Engineer: How does a minibinder grip a site where a greasy strand offers backbone hydrogen bonds, flanked by helices and charged loops? The target is delta-aminolevulinic acid dehydratase.

Target sequence: MDPANYREALREAALDELEGADIMMVKPGMPYLDVVRSLRDNTTLPISVYHVSGEYAMLKAAAERGWLNERDAALEALTCFRRAGADIILTYYAVQASKWLAGEK

Starting binder: GDAELLSKTVFIANPDADEDEEVEEEEVDVEEDEDGNYALVDKDGNPVLRGLPPKILRHILKLAAAEDDDEAIFIVNDGRAVRLRVR

Folding the sequences together gives this model.
């Protein structure tokens, strides 16, 4: 994303809030953590992040090849979304993450 | 740490993640806690989701009430994946 798109995202969020939006969404997730942070700092609305299929597919493919640990990488990504300011995370890992957080290996 | 941050996060399964996994429906009521946040509780009064700020609760209720958004699967505090029906 270039800097002009960053300010455009902030303007769109402000317009959405004026139009009665209940929530802000950033999609995709990992490439735009800076946008998530900026929205967190500039709106009182909840922020959701959409963890897109391409991000999921890349992680699955690398894990299947043994290049990374899937649990560690997936939880790290979800943690990054939360740390950047997301209140809600939409992800293909939702069910699996819930199991990992409950103690499953 | 990571587990602490994520334990306070609302996770929703992506709408197009239509796997073969069957998901049960959980009937809940809304209760306010002493901090001004909210919990969704089951018929026995046990919290299913807790620590919900008002604006996040409002969004969850909209997702749970939408018929065409029956793909909204919530990960509740005990780790189960459920659809929510709010009384």
């Amino acid at each position: 994303m270039d800097p002009a798109n960053y300010r455009e995202a902030l303007r769109e969020a402000a317009l959405d809030e004026l139009e009665g939006a209940d929530i802000m969404m950033v999609k995709p997730g990992m490439p735009y953590l800076d946008v998530v942070r900026s929205l967190r700092d500039n709106t009182t609305l909840p922020i959701s992040v959409y963890h897109v299929s391409g991000e999921y597919a890349m992680l699955k493919a690398a894990a299947e090849r043994g290049w990374l640990n899937e649990r560690d990488a997936a939880l790290e990504a979800l943690t990054c979304f939360r740390r950047a300011g997301a209140d809600i995370i939409l992800t293909y890992y939702a069910v699996q993450a819930s199991k990992w957080l409950a103690g499953e290996k | 740490g990571d587990a602490e941050l994520l334990s306070k996060t609302v996770f929703i399964a992506n709408p197009d993640a239509d796997e073969d996994e069957e998901v049960e429906e959980e009937e809940v009521d809304v209760e306010e806690d002493e901090d001004g946040n909210y919990a969704l509780v089951d018929k026995d009064g046990n919290p299913v989701l807790r620590g919900l700020p008002p604006k996040i609760l409002r969004h969850i209720l909209k997702l749970a009430a939408a018929e065409d958004d029956d793909e909204a699967i919530f990960i509740v505090n005990d780790g189960r994946a459920v659809r929510l029906r709010v009384r």

Analyst: The binder's first strand pairs with the target's I89 and T91, while its helices cover either side. All structures and binding outcomes here are computed, and none is measured.

Engineer: What does T9N+A81N do to the binder?

Analyst: It is predicted to bind worse. T9 lay against the target's R82 and I89, and A81 against its V95. Polar amides may suit those surfaces poorly, but no reliable pose emerges, and neither swap can be singled out.

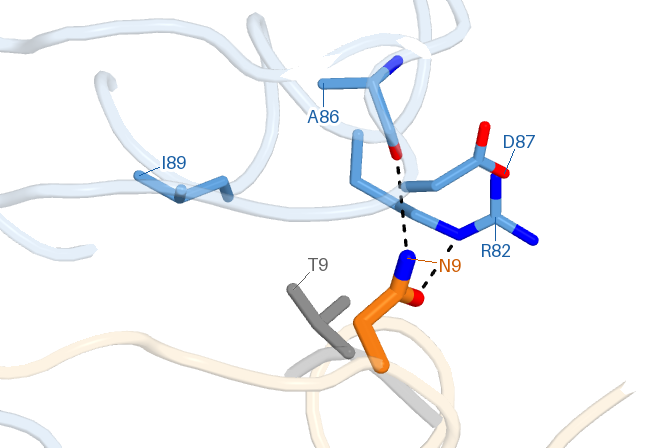
T9N near the target's R82 and I89, with the old side chain gray, the new one orange and target residues blue. Dashes in these pictures mark polar contacts in a single prediction; the text counts only contacts that most of the models share.

Engineer: And I56Q, in the second helix?

Analyst: That is predicted to be tolerated. Glutamine keeps isoleucine's contact with the target's P46 but drops D87, suggesting little depends on that contact. The parent sequence stays.

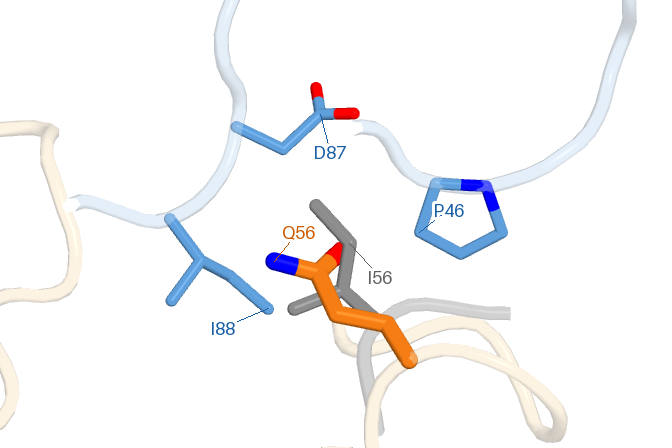
I56Q beside the target's P46, D87 and I88.

Engineer: N14S, in the loop after the first strand?

Analyst: It is predicted to be harmless, though not adopted. Serine gives up asparagine's hydrogen bonds to the backbone of the target's H51 and T91 and bonds to Y50 and Y92 instead, perhaps an even trade.

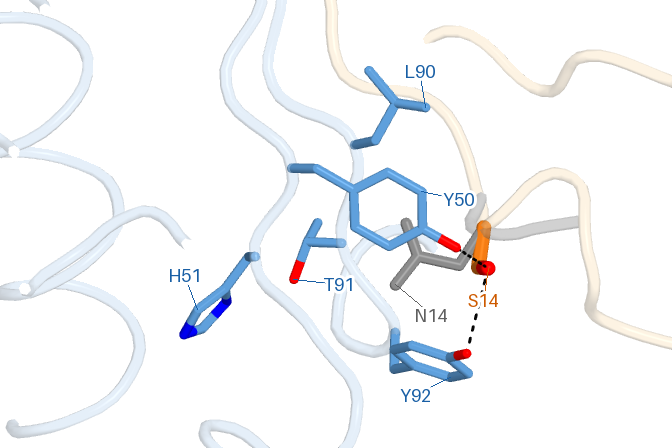
N14S among the target's Y50, H51, T91 and Y92.

Engineer: What about F11E+I12L, within that strand?

Analyst: A predicted loss, with no dependable pose. F11 covered the target's L78 and I89, and I12 its I88. Burying a charge is the likelier problem, but the swaps are not separated.

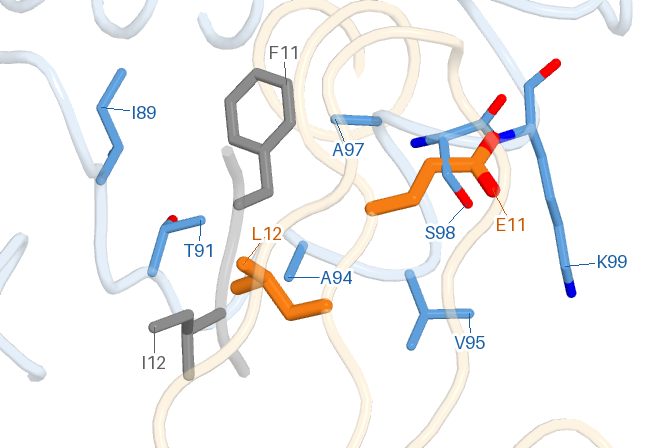
F11E+I12L laid onto the earlier pose, near the target's I89, T91 and A94.

Engineer: T9V alone?

Analyst: This design is predicted to bind better and becomes the parent sequence. Valine keeps the target's R82 and I89 and adds I88. Replacing threonine's hydroxyl with a methyl preserves the branched shape and probably suits those isoleucines.

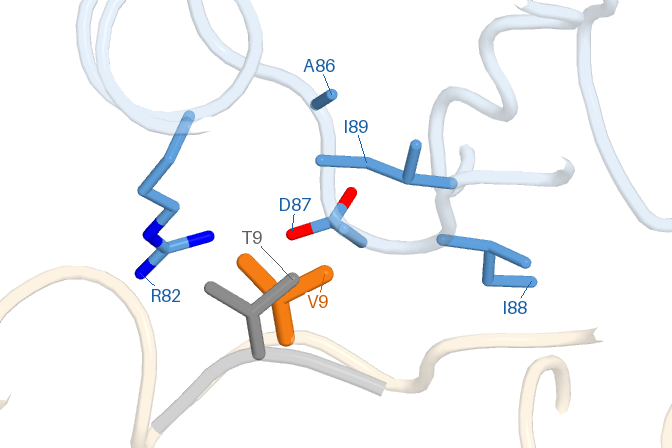
T9V beside the target's R82, I88 and I89.

Engineer: How does N14P+H59Q fare?

Analyst: Predicted binding is about unchanged, so neither is kept. Proline still meets the target's Y50, T91 and Y92 but, lacking an amide hydrogen, loses the backbone bond to T91. Glutamine touches the target's I23 as histidine did, while binder K62 loses its salt bridge to target D22.

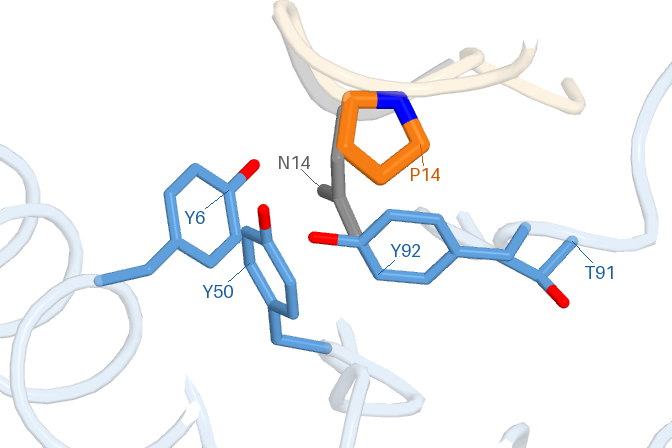
N14P near the target's Y50, T91 and Y92, with the old binder laid onto the new pose.

Engineer: And V10P, at the start of the strand?

Analyst: It is predicted to be damaging. V10 made backbone hydrogen bonds with the target's D87 and I89, whereas proline only grazes D87 and I88. Binder N14 also loses hold of target T91, suggesting the strand pairing loosens.

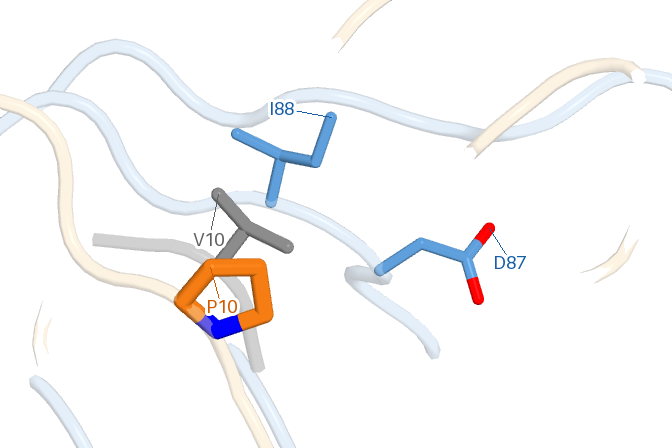
V10P beside the target's D87 and I88.

Engineer: H59Q by itself?

Analyst: A predicted loss. Both side chains rest on the target's I23, so the contacts do not explain it.

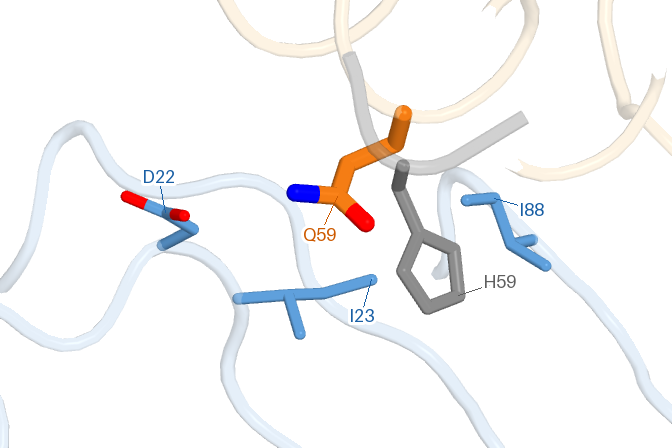
H59Q near the target's D22, I23 and I88.

Engineer: What happens with N14P+K62R?

Analyst: The pair is predicted to be advantageous, and both join the parent sequence. Proline sits against the target's Y50, T91 and Y92, and arginine retains lysine's salt bridge to its D22. A stiffer loop or arginine's broader charged group could help, but neither swap appears alone.

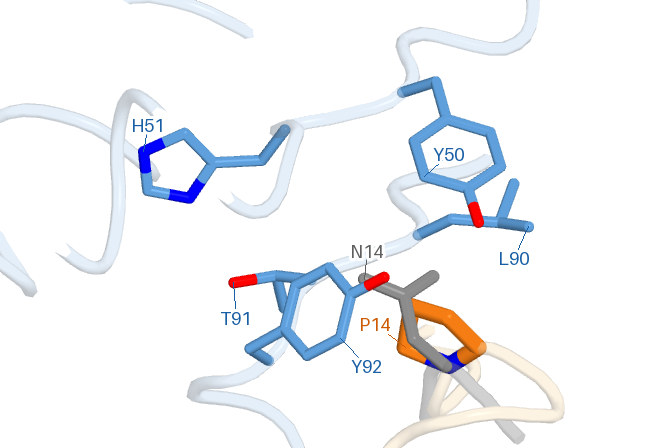
N14P among the target's Y50, T91 and Y92.

Engineer: D2Y+E22D, in the binder's first helix and a loop?

Analyst: These are predicted to be tolerated, and the parent sequence stands. Aspartate barely reached the target's L75 and T79, while tyrosine lies across both and E76. Binder G79 loses its hydrogen bond to target S98, possibly offsetting that. Binder position 22 makes no lasting contact either way.

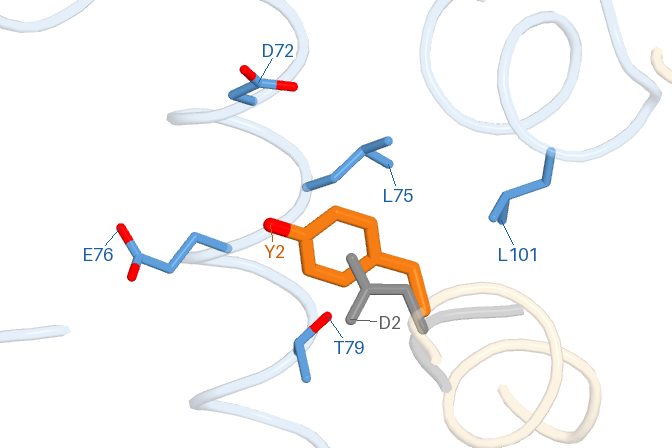
D2Y beside the target's L75, E76 and T79.

Engineer: And H59Q on this parent sequence?

Analyst: It is predicted to bind far worse. The contact with the target's I23 persists, leaving the size of the drop unexplained.

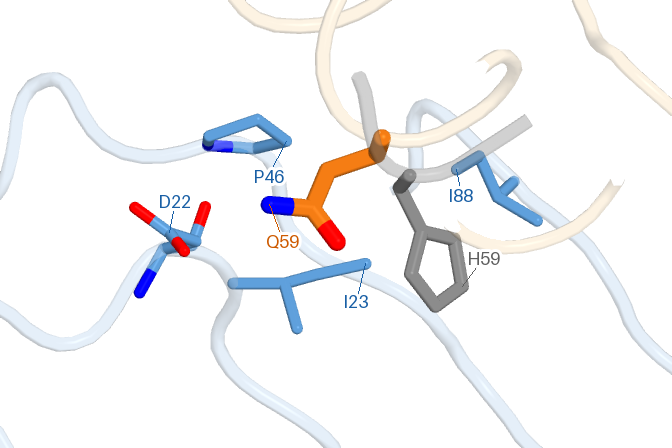
H59Q near the target's D22, I23 and P46.

Engineer: What about D2Y+V10P?

Analyst: A large predicted loss. Tyrosine again covers the target's L75, E76 and T79, but proline keeps only the backbone bond to I89, losing the one to D87. Its earlier result alone makes proline the likelier cause.

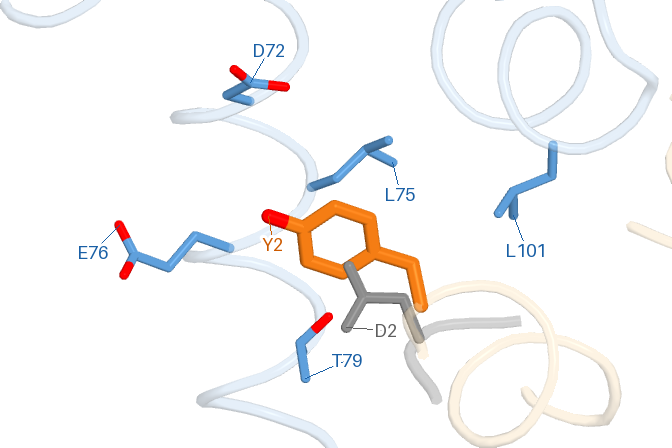
D2Y near the target's L75, E76 and T79.

Engineer: V10A+G79I?

Analyst: That is predicted to be very harmful. Alanine preserves both backbone bonds to the target's D87 and I89. Isoleucine loses glycine's backbone bond to target S98 and only brushes A102. Crowding at 79 or alanine's weaker strand preference could be responsible.

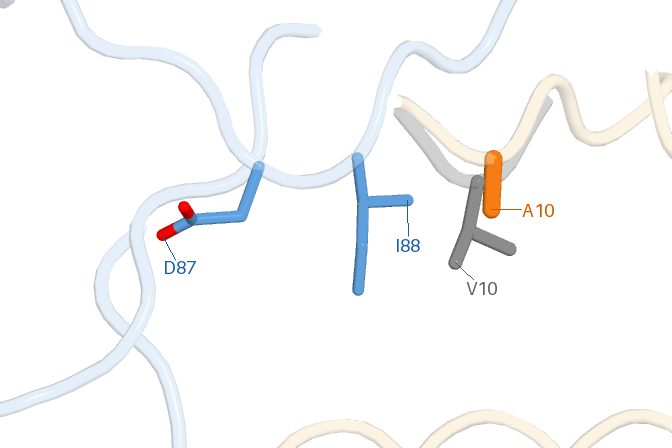
V10A beside the target's D87 and I88.

Engineer: How does V9A+R58H do?

Analyst: It is predicted to bind worse. Alanine keeps the target's R82 but no longer reaches I88 or I89, and histidine trades arginine's salt bridge with target D22 for a hydrogen bond. Either could contribute, though the lost packing fits the T9V result.

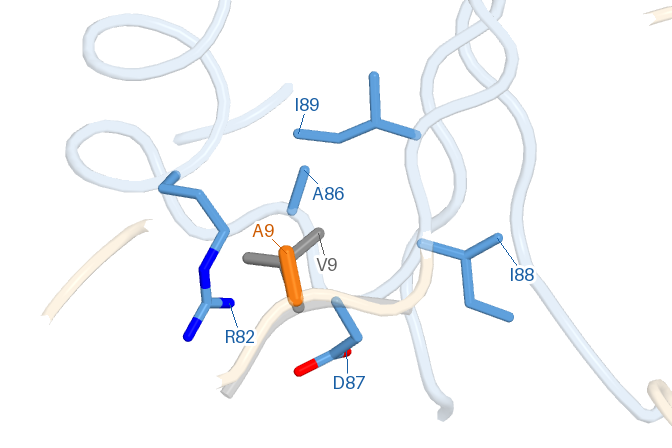
V9A near the target's R82, I88 and I89.

Engineer: And D2Y+A13V?

Analyst: A predicted gain, and both enter the parent sequence. Tyrosine settles on the target's T79, while valine skims its V95 as well as the T91 and A94 that alanine grazed. Binder K55 gains a hydrogen bond to target T44, and binder R58 loses its salt bridge. D2Y brought no gain in its other pairings, so A13V may matter, but it is not isolated.

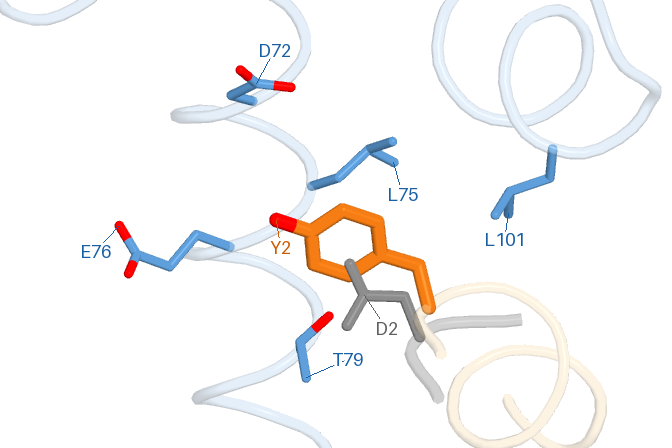
D2Y beside the target's L75 and T79.

Engineer: What does L5E+I12D do?

Analyst: This design is predicted to bind much worse. Glutamate leans on the target's T79, which leucine hardly touched. Aspartate keeps the backbone bonds and the contact with target L90 but loses I88. A carboxylate on that greasy strand is probably costly, though L5E may share the blame.

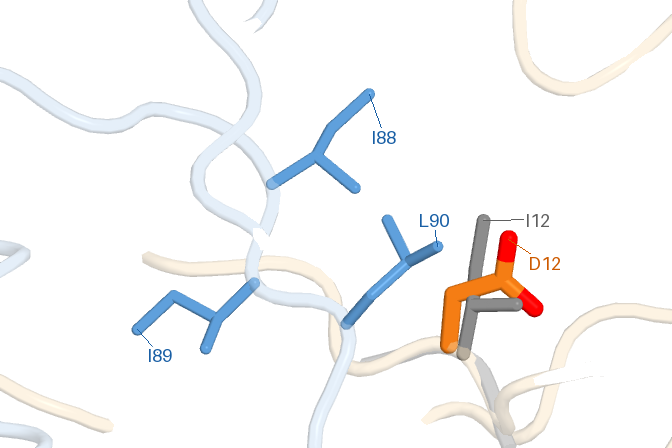
I12D against the target's I88, I89 and L90.

Engineer: And Y2L+H59Q?

Analyst: It is predicted to be damaging. Leucine touches the target's L75 as well as T79. Histidine hydrogen-bonded to target D22 and lay against I23; glutamine bonds to D22's backbone and adds P46. The added contacts do not explain the loss, which echoes H59Q alone.

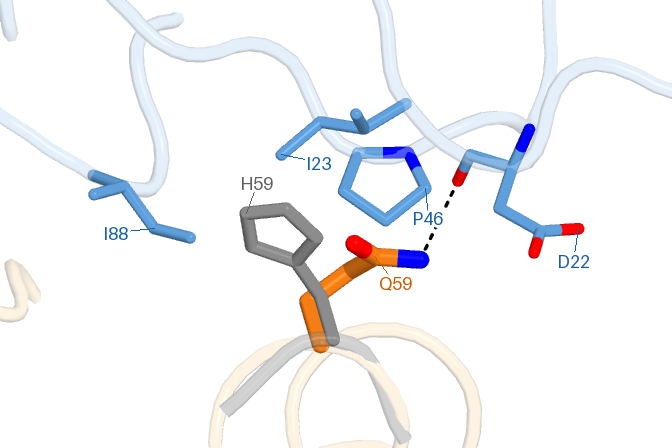
H59Q among the target's D22, I23 and P46.

Engineer: Which design comes out best?

Analyst: The one carrying D2Y+T9V+A13V+N14P+K62R. It is predicted to bind far better than the start, with a confidently modelled interface.

Final binder: GYAELLSKVVFIVPPDADEDEEVEEEEVDVEEDEDGNYALVDKDGNPVLRGLPPKILRHILRLAAAEDDDEAIFIVNDGRAVRLRVR

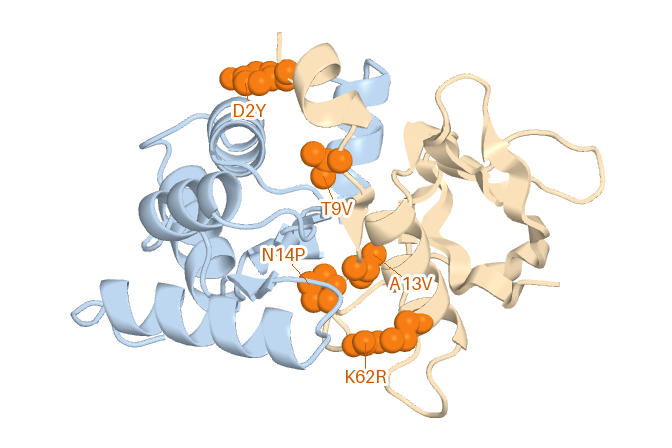
The final complex, with the target pale blue, the binder pale orange and side chains changed from the start as orange spheres.

Engineer: So what does this target want?

Analyst: The predictions favor a binder strand at positions 10 to 12 pairing with the backbone of the target's D87, I89 and T91. Around it they favor nonpolar side chains: valine at 9 against target I88 and I89, phenylalanine at 11 against L78, and isoleucine at 12 against I88 and L90.

The target's Y50 and Y92 accept asparagine, serine or proline at binder 14. Its D22 and I23 favor histidine at 59, with a positive residue at 62 nearby. Tyrosine at 2, valine at 13, proline at 14 and arginine at 62 have support only in combinations.

The predictions argue against proline at 10 and glutamine at 59 and, less certainly because those swaps come in pairs, against acids at 11 or 12, alanine at 9 or 10, and bulk at 79.